# Mutating a minibinder against an Imm-5-like domain

A tryptophan in one of the target's helices marks this site, with an aspartate and a phenylalanine a turn away and many lysines and arginines around them. The target is an Imm-5-like domain-containing protein, and the binder is a 92-residue minibinder that meets it through its first and third helices and its C-terminal loop.

Target sequence: MNIYAYQRPTGEIQDIPALRKKYISIFETKDKIQIARFGLLYGQHILDITDTKPNTEITLAFEAIQEWIDGKVNYHKARNISFRHLYNMDAREEKEIIEKKIYKIIGQIASIPHVKAHGLWATDFAITLINRMYPNNLDEVQRERLKQIELIMNV

Starting binder: SIVDRVIIDDANEALYEAKGVIANVYKKMKRKGKELTPEQQAALQKVRDGAAELERLLAAGDLDGAKKSRKELDKLMFKLEDLVHDGDDDDQ

Backbone model:
């Protein structure tokens, strides 16, 4: 079994497999602290492209990840925020679906201190967000995958 | 409905993650040259069974059951990852 096997998180994902493979090849060269640094940059990028102000839970999650990078706390702090607050948002209308996907991505990022592989799964979930925001638009998928590659190359 | 689609999307995301978690567990054990302990194997089997139950509920159209089953599957994955946590990554 391969944690990097290409799996569609929801329905038909529109993706660019070559760019996903490029990200994975770089991801495999990085240690967990480097992937956590990527997660902080990528989480902010997700907030930026969705014009989202971080709420308390997102702010606390980013702070907990940085504290873990700095050796001040163990992985449980960020992971508990992810599990208790970010994964369980309900959605009843379209704008809440986008917000829920943002929370899922940030929740995956906050789990990186526990298990590095969440840094891969976060980027796949982000493509489902792009597909929702820009249906049938491979140019926007390419833009996002290239941004993931840029950020992970520089950590 | 929007609510129904959200339940189905959540379930499919959890099923995707469950496959990844299981695969990551086997990759870690192979890399370390270790076999799963009985407790770890039981926790892994609970994730498999939870994923199968979620798939069954979706196929039956039982979306209220699927919503509850997805939350339980999240807990099972949480437990499995804790039991398998790599000592290199865990200086808690």
């Amino acid at each position: 079994m391969n944690i990097y096997a290409y799996q569609r998180p929801t329905g038909e994902i529109q993706d660019i497999p070559a760019l996903r493979k490029k990200y994975i090849s770089i991801f495999e060269t990085k240690d967990k602290i480097q992937i956590a640094r990527f997660g902080l940059l990528y989480g902010q990028h997700i907030l930026d492209i969705t014009d989202t102000k971080p709420n308390t839970e997102i702010t606390l999650a980013f702070e907990a990840i940085q504290e873990w990078i700095d050796g001040k706390v163990n992985y449980h702090k960020a992971r508990n925020i992810s599990f208790r607050h970010l994964y369980n948002m309900d959605a009843r209308e379209e704008k809440e679906i986008i917000e829920k996907k943002i929370y899922k991505i940030i929740g995956q990022i906050a789990s990186i201190p526990h298990v590095k592989a969440h840094g891969l799964w976060a980027t796949d979930f982000a493509i489902t967000l792009i597909n929702r925001m820009y249906p049938n638009n491979l140019d926007e998928v390419q833009r996002e995958r290239l941004k993931q590659i840029e950020l992970i190359m520089n950590v | 409905s929007i609510v129904d689609r959200v339940i189905i999307d959540d379930a499919n995301e959890a099923l995707y993650e469950a496959k990844g978690v299981i695969a990551n567990v086997y990759k870690k054990m192979k890399r370390k040259g270790k076999e799963l302990t009985p407790e770890q194997q039981a926790a892994l089997q609970k994730v498999r069974d939870g994923a199968a139950e979620l798939e069954r509920l979706l196929a039956a159209g039982d979306l209220d059951g699927a919503k509850k089953s997805r939350k339980e599957l999240d807990k099972l994955m949480f437990k499995l990852e804790d039991l398998v946590h790599d000592g290199d990554d865990d200086d808690q």

All structures here are computed, and every verdict on binding is a prediction drawn from a modeled interface rather than a measurement. Each candidate is built from, and compared with, the best design so far, called the reference. Mutations are always in the binder.

## Y16->F and I22->V

This pair leaves predicted affinity about level, and the starting design remains the reference. In helix 1, Y16 lies against target Q7, P9, W121, D124 and F125 and hydrogen-bonds to D124. Phenylalanine lacks the hydroxyl for that bond but still touches target D124 and F125, along with Y6, suggesting that the ring matters more. I22 only grazes target M1, so valine has little to lose.

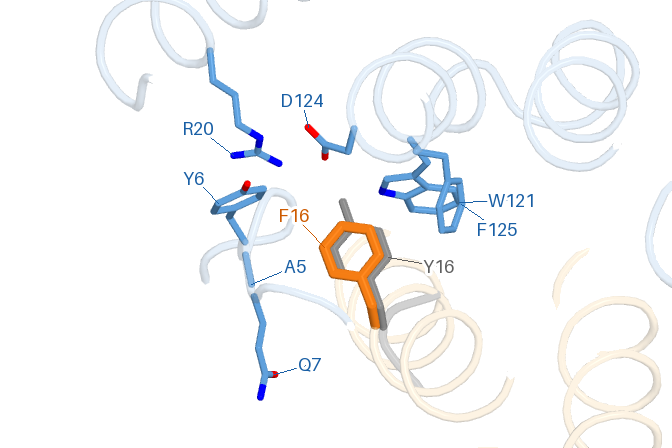
Y16->F near target W121, D124 and F125, with the old side chain gray, the new one orange and target residues blue. In every panel, a dashed line is a polar contact in that particular model; the text follows the consensus of the predictions, so the two can differ.

## V6->D and G20->V

The candidate is expected to be a much weaker binder and is dropped. V6 rests against target A91, I97 and K100; aspartate forms a salt bridge with K100 but gives up the two nonpolar partners. V20 adds bulk against target M1 and W121. The pose shifts, separating binder Y16 from target W121 and binder E13 from target K101. Either lost nonpolar contact or crowding could be responsible.

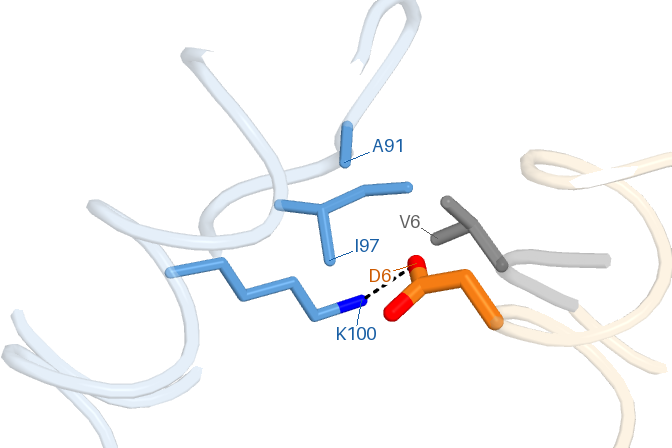
V6->D beside target A91, I97 and K100.

## E81->Y and Q92->E

Predicted affinity falls sharply, so the reference stands. E81, in helix 3, touches target V115 and hydrogen-bonds to H118, while Q92 in the tail merely brushes target Y75. The candidate yields no reliable complex, leaving its contacts unknown. Tyrosine may be too large here, but the tail's added charge cannot be excluded.

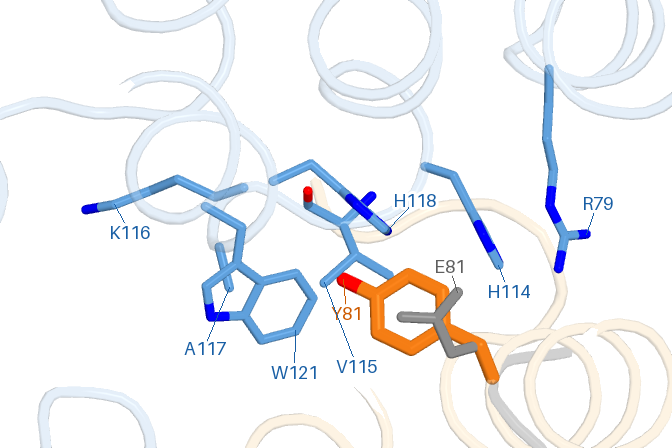
E81->Y laid onto the reference pose, near target H114, V115 and H118.

## N24->H and Q92->N

Together these are predicted to be deleterious, and neither is kept. H24 settles against target V115, which asparagine only skimmed, and N92 reaches target K116. Meanwhile, binder E81 leaves target V115 for H114 and a salt bridge with R79. These contacts do not clearly explain the decline.

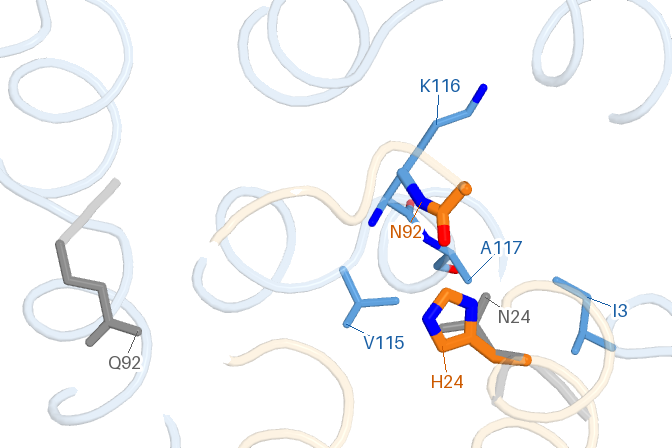
Q92->N and N24->H near target V115, K116 and A117, with the old binder laid onto the new pose.

## V3->N and N24->F

The pair is predicted to be neutral, and the reference is unchanged. N3 gives up valine's contact with target R92 and hardly reaches A91. F24 puts a nonpolar ring against target V115, while binder F78 loses target F83. Gains and losses may cancel, or these contacts may count for little.

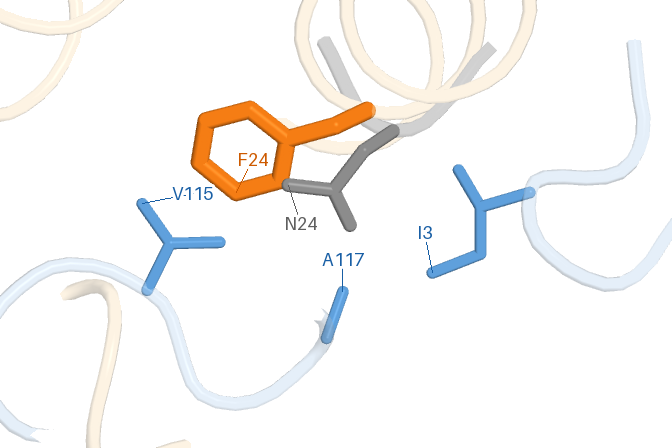
N24->F near target I3, V115 and A117.

## Y16->K and K19->Q

A steep drop in predicted affinity rules this candidate out. K16 retains only target Q7, abandoning P9, W121, D124 and F125. Q19 loses what was only a faint contact with target Q7. Position 16 is the likelier cause, since a flexible, charged chain is a poor substitute for a ring against aromatic neighbors.

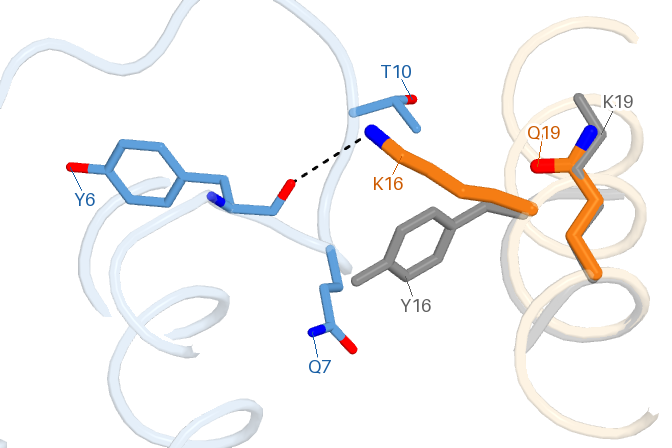
Y16->K and K19->Q near target Y6, Q7 and T10, with the old binder laid onto the new pose.

## V21->P and A23->H

These mutations are predicted to be strongly deleterious and are discarded. In the reference, V21 leans on target W121 and A23 on target I3; the candidate has no dependable pose. Proline lacks a backbone NH and could distort helix 1, while histidine may overfill the space alanine occupies.

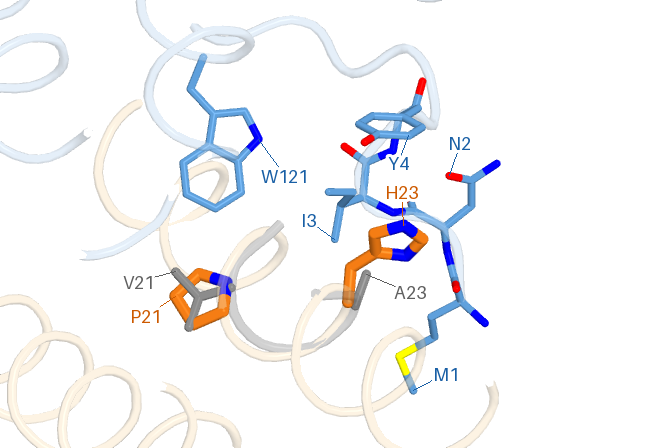
A23->H and V21->P laid onto the reference pose, near target I3 and W121.

## D74->E and E81->V

Predicted affinity hardly moves, and the reference stays. E74 loses a marginal contact with target F83. V81 cannot hydrogen-bond to target H118 and only grazes H114 and V115, though binder H85 now reaches V115. The H118 bond therefore appears dispensable in this setting.

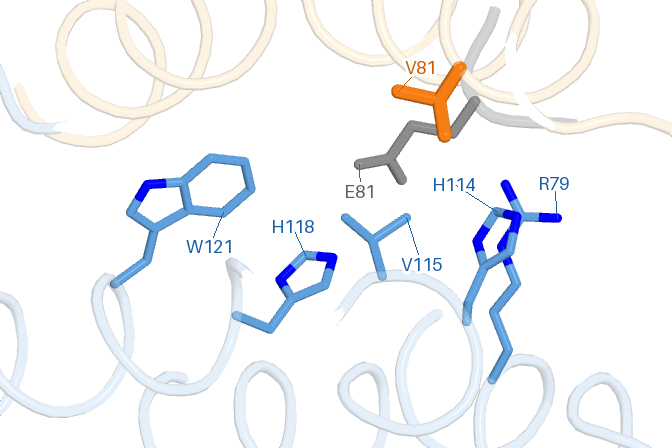
E81->V near target H114, V115 and H118.

## Y16->L and N24->L

A weaker binder is expected, so both are set aside. L16 touches target Y6 and F125 but loses D124 and W121, among others. L24 turns toward target I3. Phenylalanine kept the D124 contact, so a flat ring may fill this surface better than leucine, although the effect of L24 is not separated.

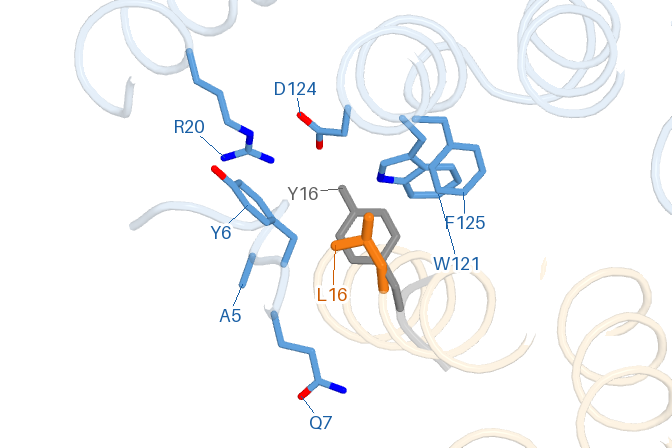
Y16->L near target Y6, D124 and F125.

## N12->D and D91->N

Predicted affinity rises, and this candidate becomes the reference. D12, in helix 1, keeps asparagine's contact with target T10 and adds R8. A negative charge plausibly suits that arginine, though no salt bridge is seen. Position 91 has no lasting target contact either way, but its share in the gain is unknown.

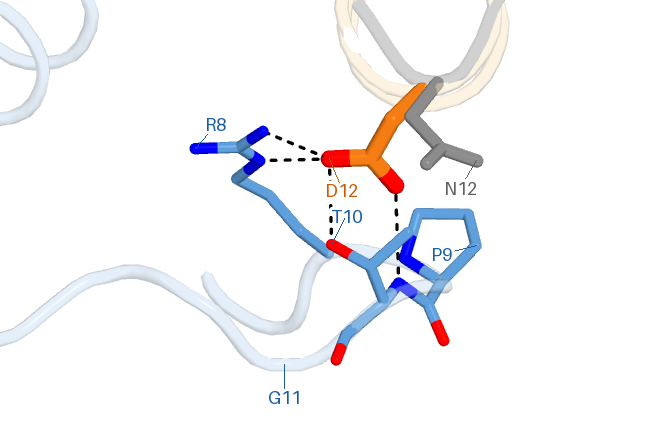
N12->D beside target R8, P9 and T10.

## K27->R and H85->F

This is expected to be a stronger binder, and both mutations carry forward. In the current reference, K27 only skims target Y4 and E28. Arginine's broad guanidinium hydrogen-bonds to Y4 and forms a salt bridge with E28, and the residue also touches target I3. F85 keeps target H114 and trades Y75 for the nonpolar V115.

Binder D88 and D89 gain hydrogen bonds to target K32 and W68, respectively, while binder D82 loses those to target Y75 and H114. Either mutation could account for the improvement.

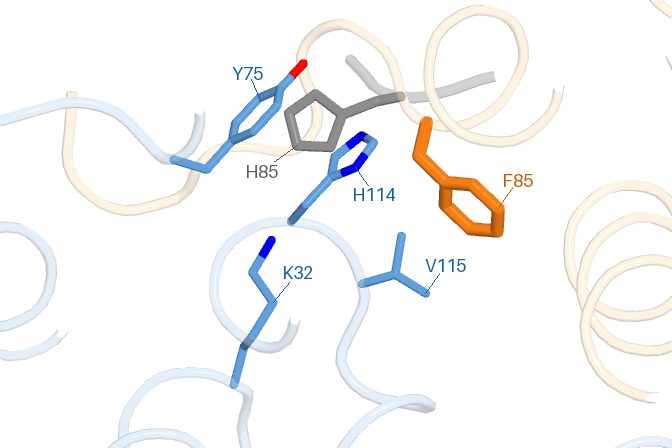
H85->F near target Y75, H114 and V115.

## E13->Q and E81->N

Predicted affinity falls a long way, and neither mutation is retained. Q13 stays against target F125 but, being uncharged, loses the salt bridge with K101. N81 exchanges target H118 for a backbone hydrogen bond with H114. Because the H118 bond seemed expendable with valine at 81, the lost charge at 13 is the stronger suspect.

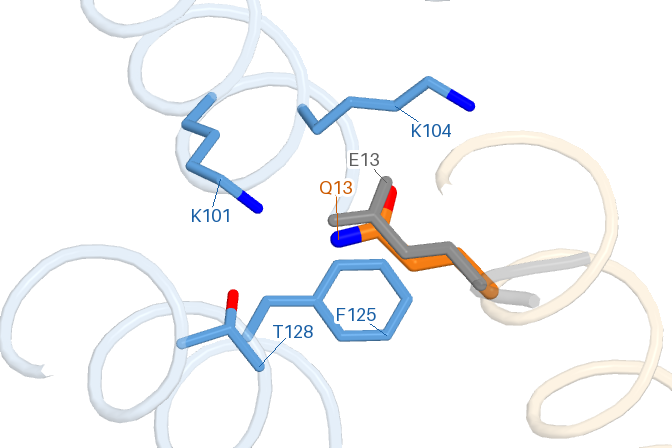
E13->Q near target K101, K104 and F125.

## E13->D and F85->K

The combination is predicted to be deleterious, leaving the reference in place. D13 keeps target F125 and K101 and adds salt bridges with R8 and K104. K85, however, loses target H114 and V115, and the tail's hydrogen bonds to target K32 and W68 disappear. Losing the ring and loosening the tail may outweigh the extra charge pairs.

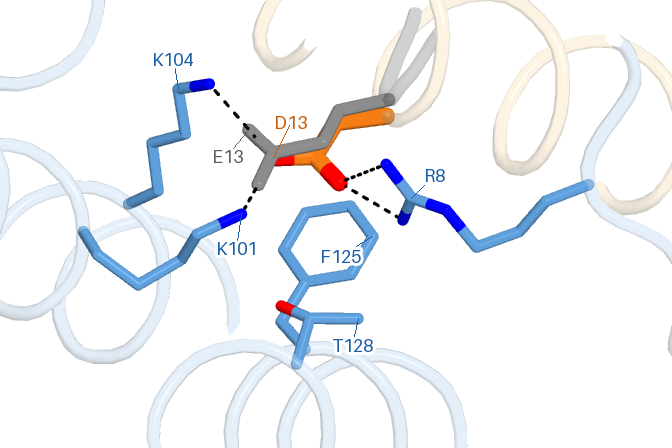
E13->D near target R8, K101 and K104.

## D12->S and Q92->N

With this pair, predicted affinity rises and the candidate takes over as the reference. S12 keeps target P9 but surrenders the hydrogen bonds D12 makes to T10 in the current model. N92 moves from target N74 to a backbone-to-backbone hydrogen bond with K116, possibly securing the tail. Binder E13 and R70 gain hydrogen bonds to target T128 and N88, respectively. Q92->N also appeared in a candidate predicted to be weaker, so it cannot be credited alone.

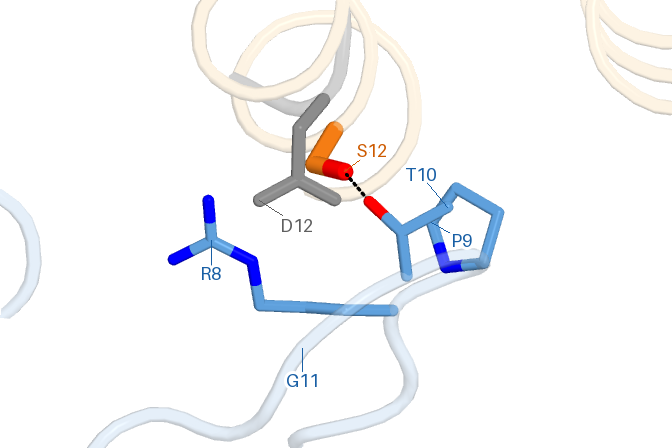
D12->S beside target R8, P9 and T10.

## F78->D and D90->S

The predicted effect is neutral, and the mutations are not adopted. D78, in helix 3, preserves the backbone hydrogen bond to target R79 and swaps the ring's contact with R79 for a salt bridge with R84. This basic patch seems to accept either chemistry. Position 90 remains only loosely in touch with target K32.

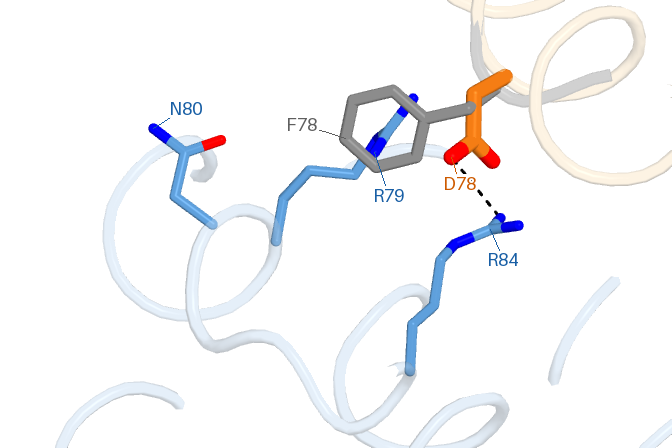
F78->D near target R79, N80 and R84.

## What the predictions favor

The best design differs from the start by N12->S, K27->R, H85->F, D91->N and Q92->N. It is expected to be a much stronger binder, and its interface is modeled with confidence.

Final binder: SIVDRVIIDDASEALYEAKGVIANVYRKMKRKGKELTPEQQAALQKVRDGAAELERLLAAGDLDGAKKSRKELDKLMFKLEDLVFDGDDDNN

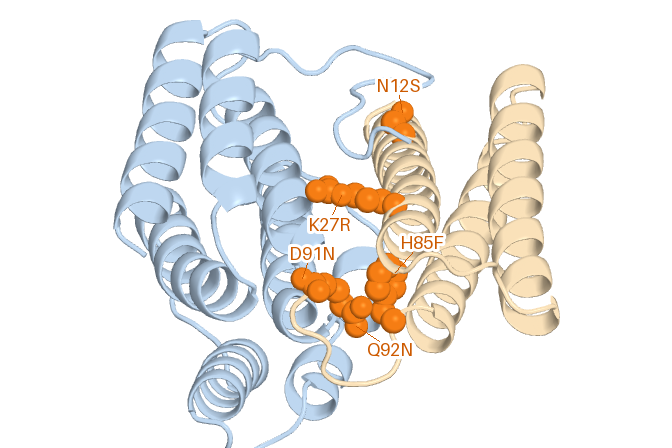
The final complex, with the target pale blue, the binder pale orange and side chains that differ from the start as orange spheres.

Since mutations come in pairs, single-position preferences are inferences. On binder helix 1, the predictions favor an aromatic ring at 16 by target D124 and F125, an acid at 13 facing target K101, and arginine at 27 for target Y4 and E28. Small residues at 6, 20, 21 and 23 are best left as they are, against target I97, W121 and I3, and serine suits position 12.

At the other end, they favor phenylalanine at 85 against target H114 and V115, with a tail that reaches target K32 and K116. Position 78 tolerates a ring or an acid, and 81 accepts glutamate or valine. The changes to avoid are proline within helix 1, tyrosine at 81, loss of the charge at 13, and charged residues at 6, 16 or 85, where existing contacts appear to be worth more than a salt bridge.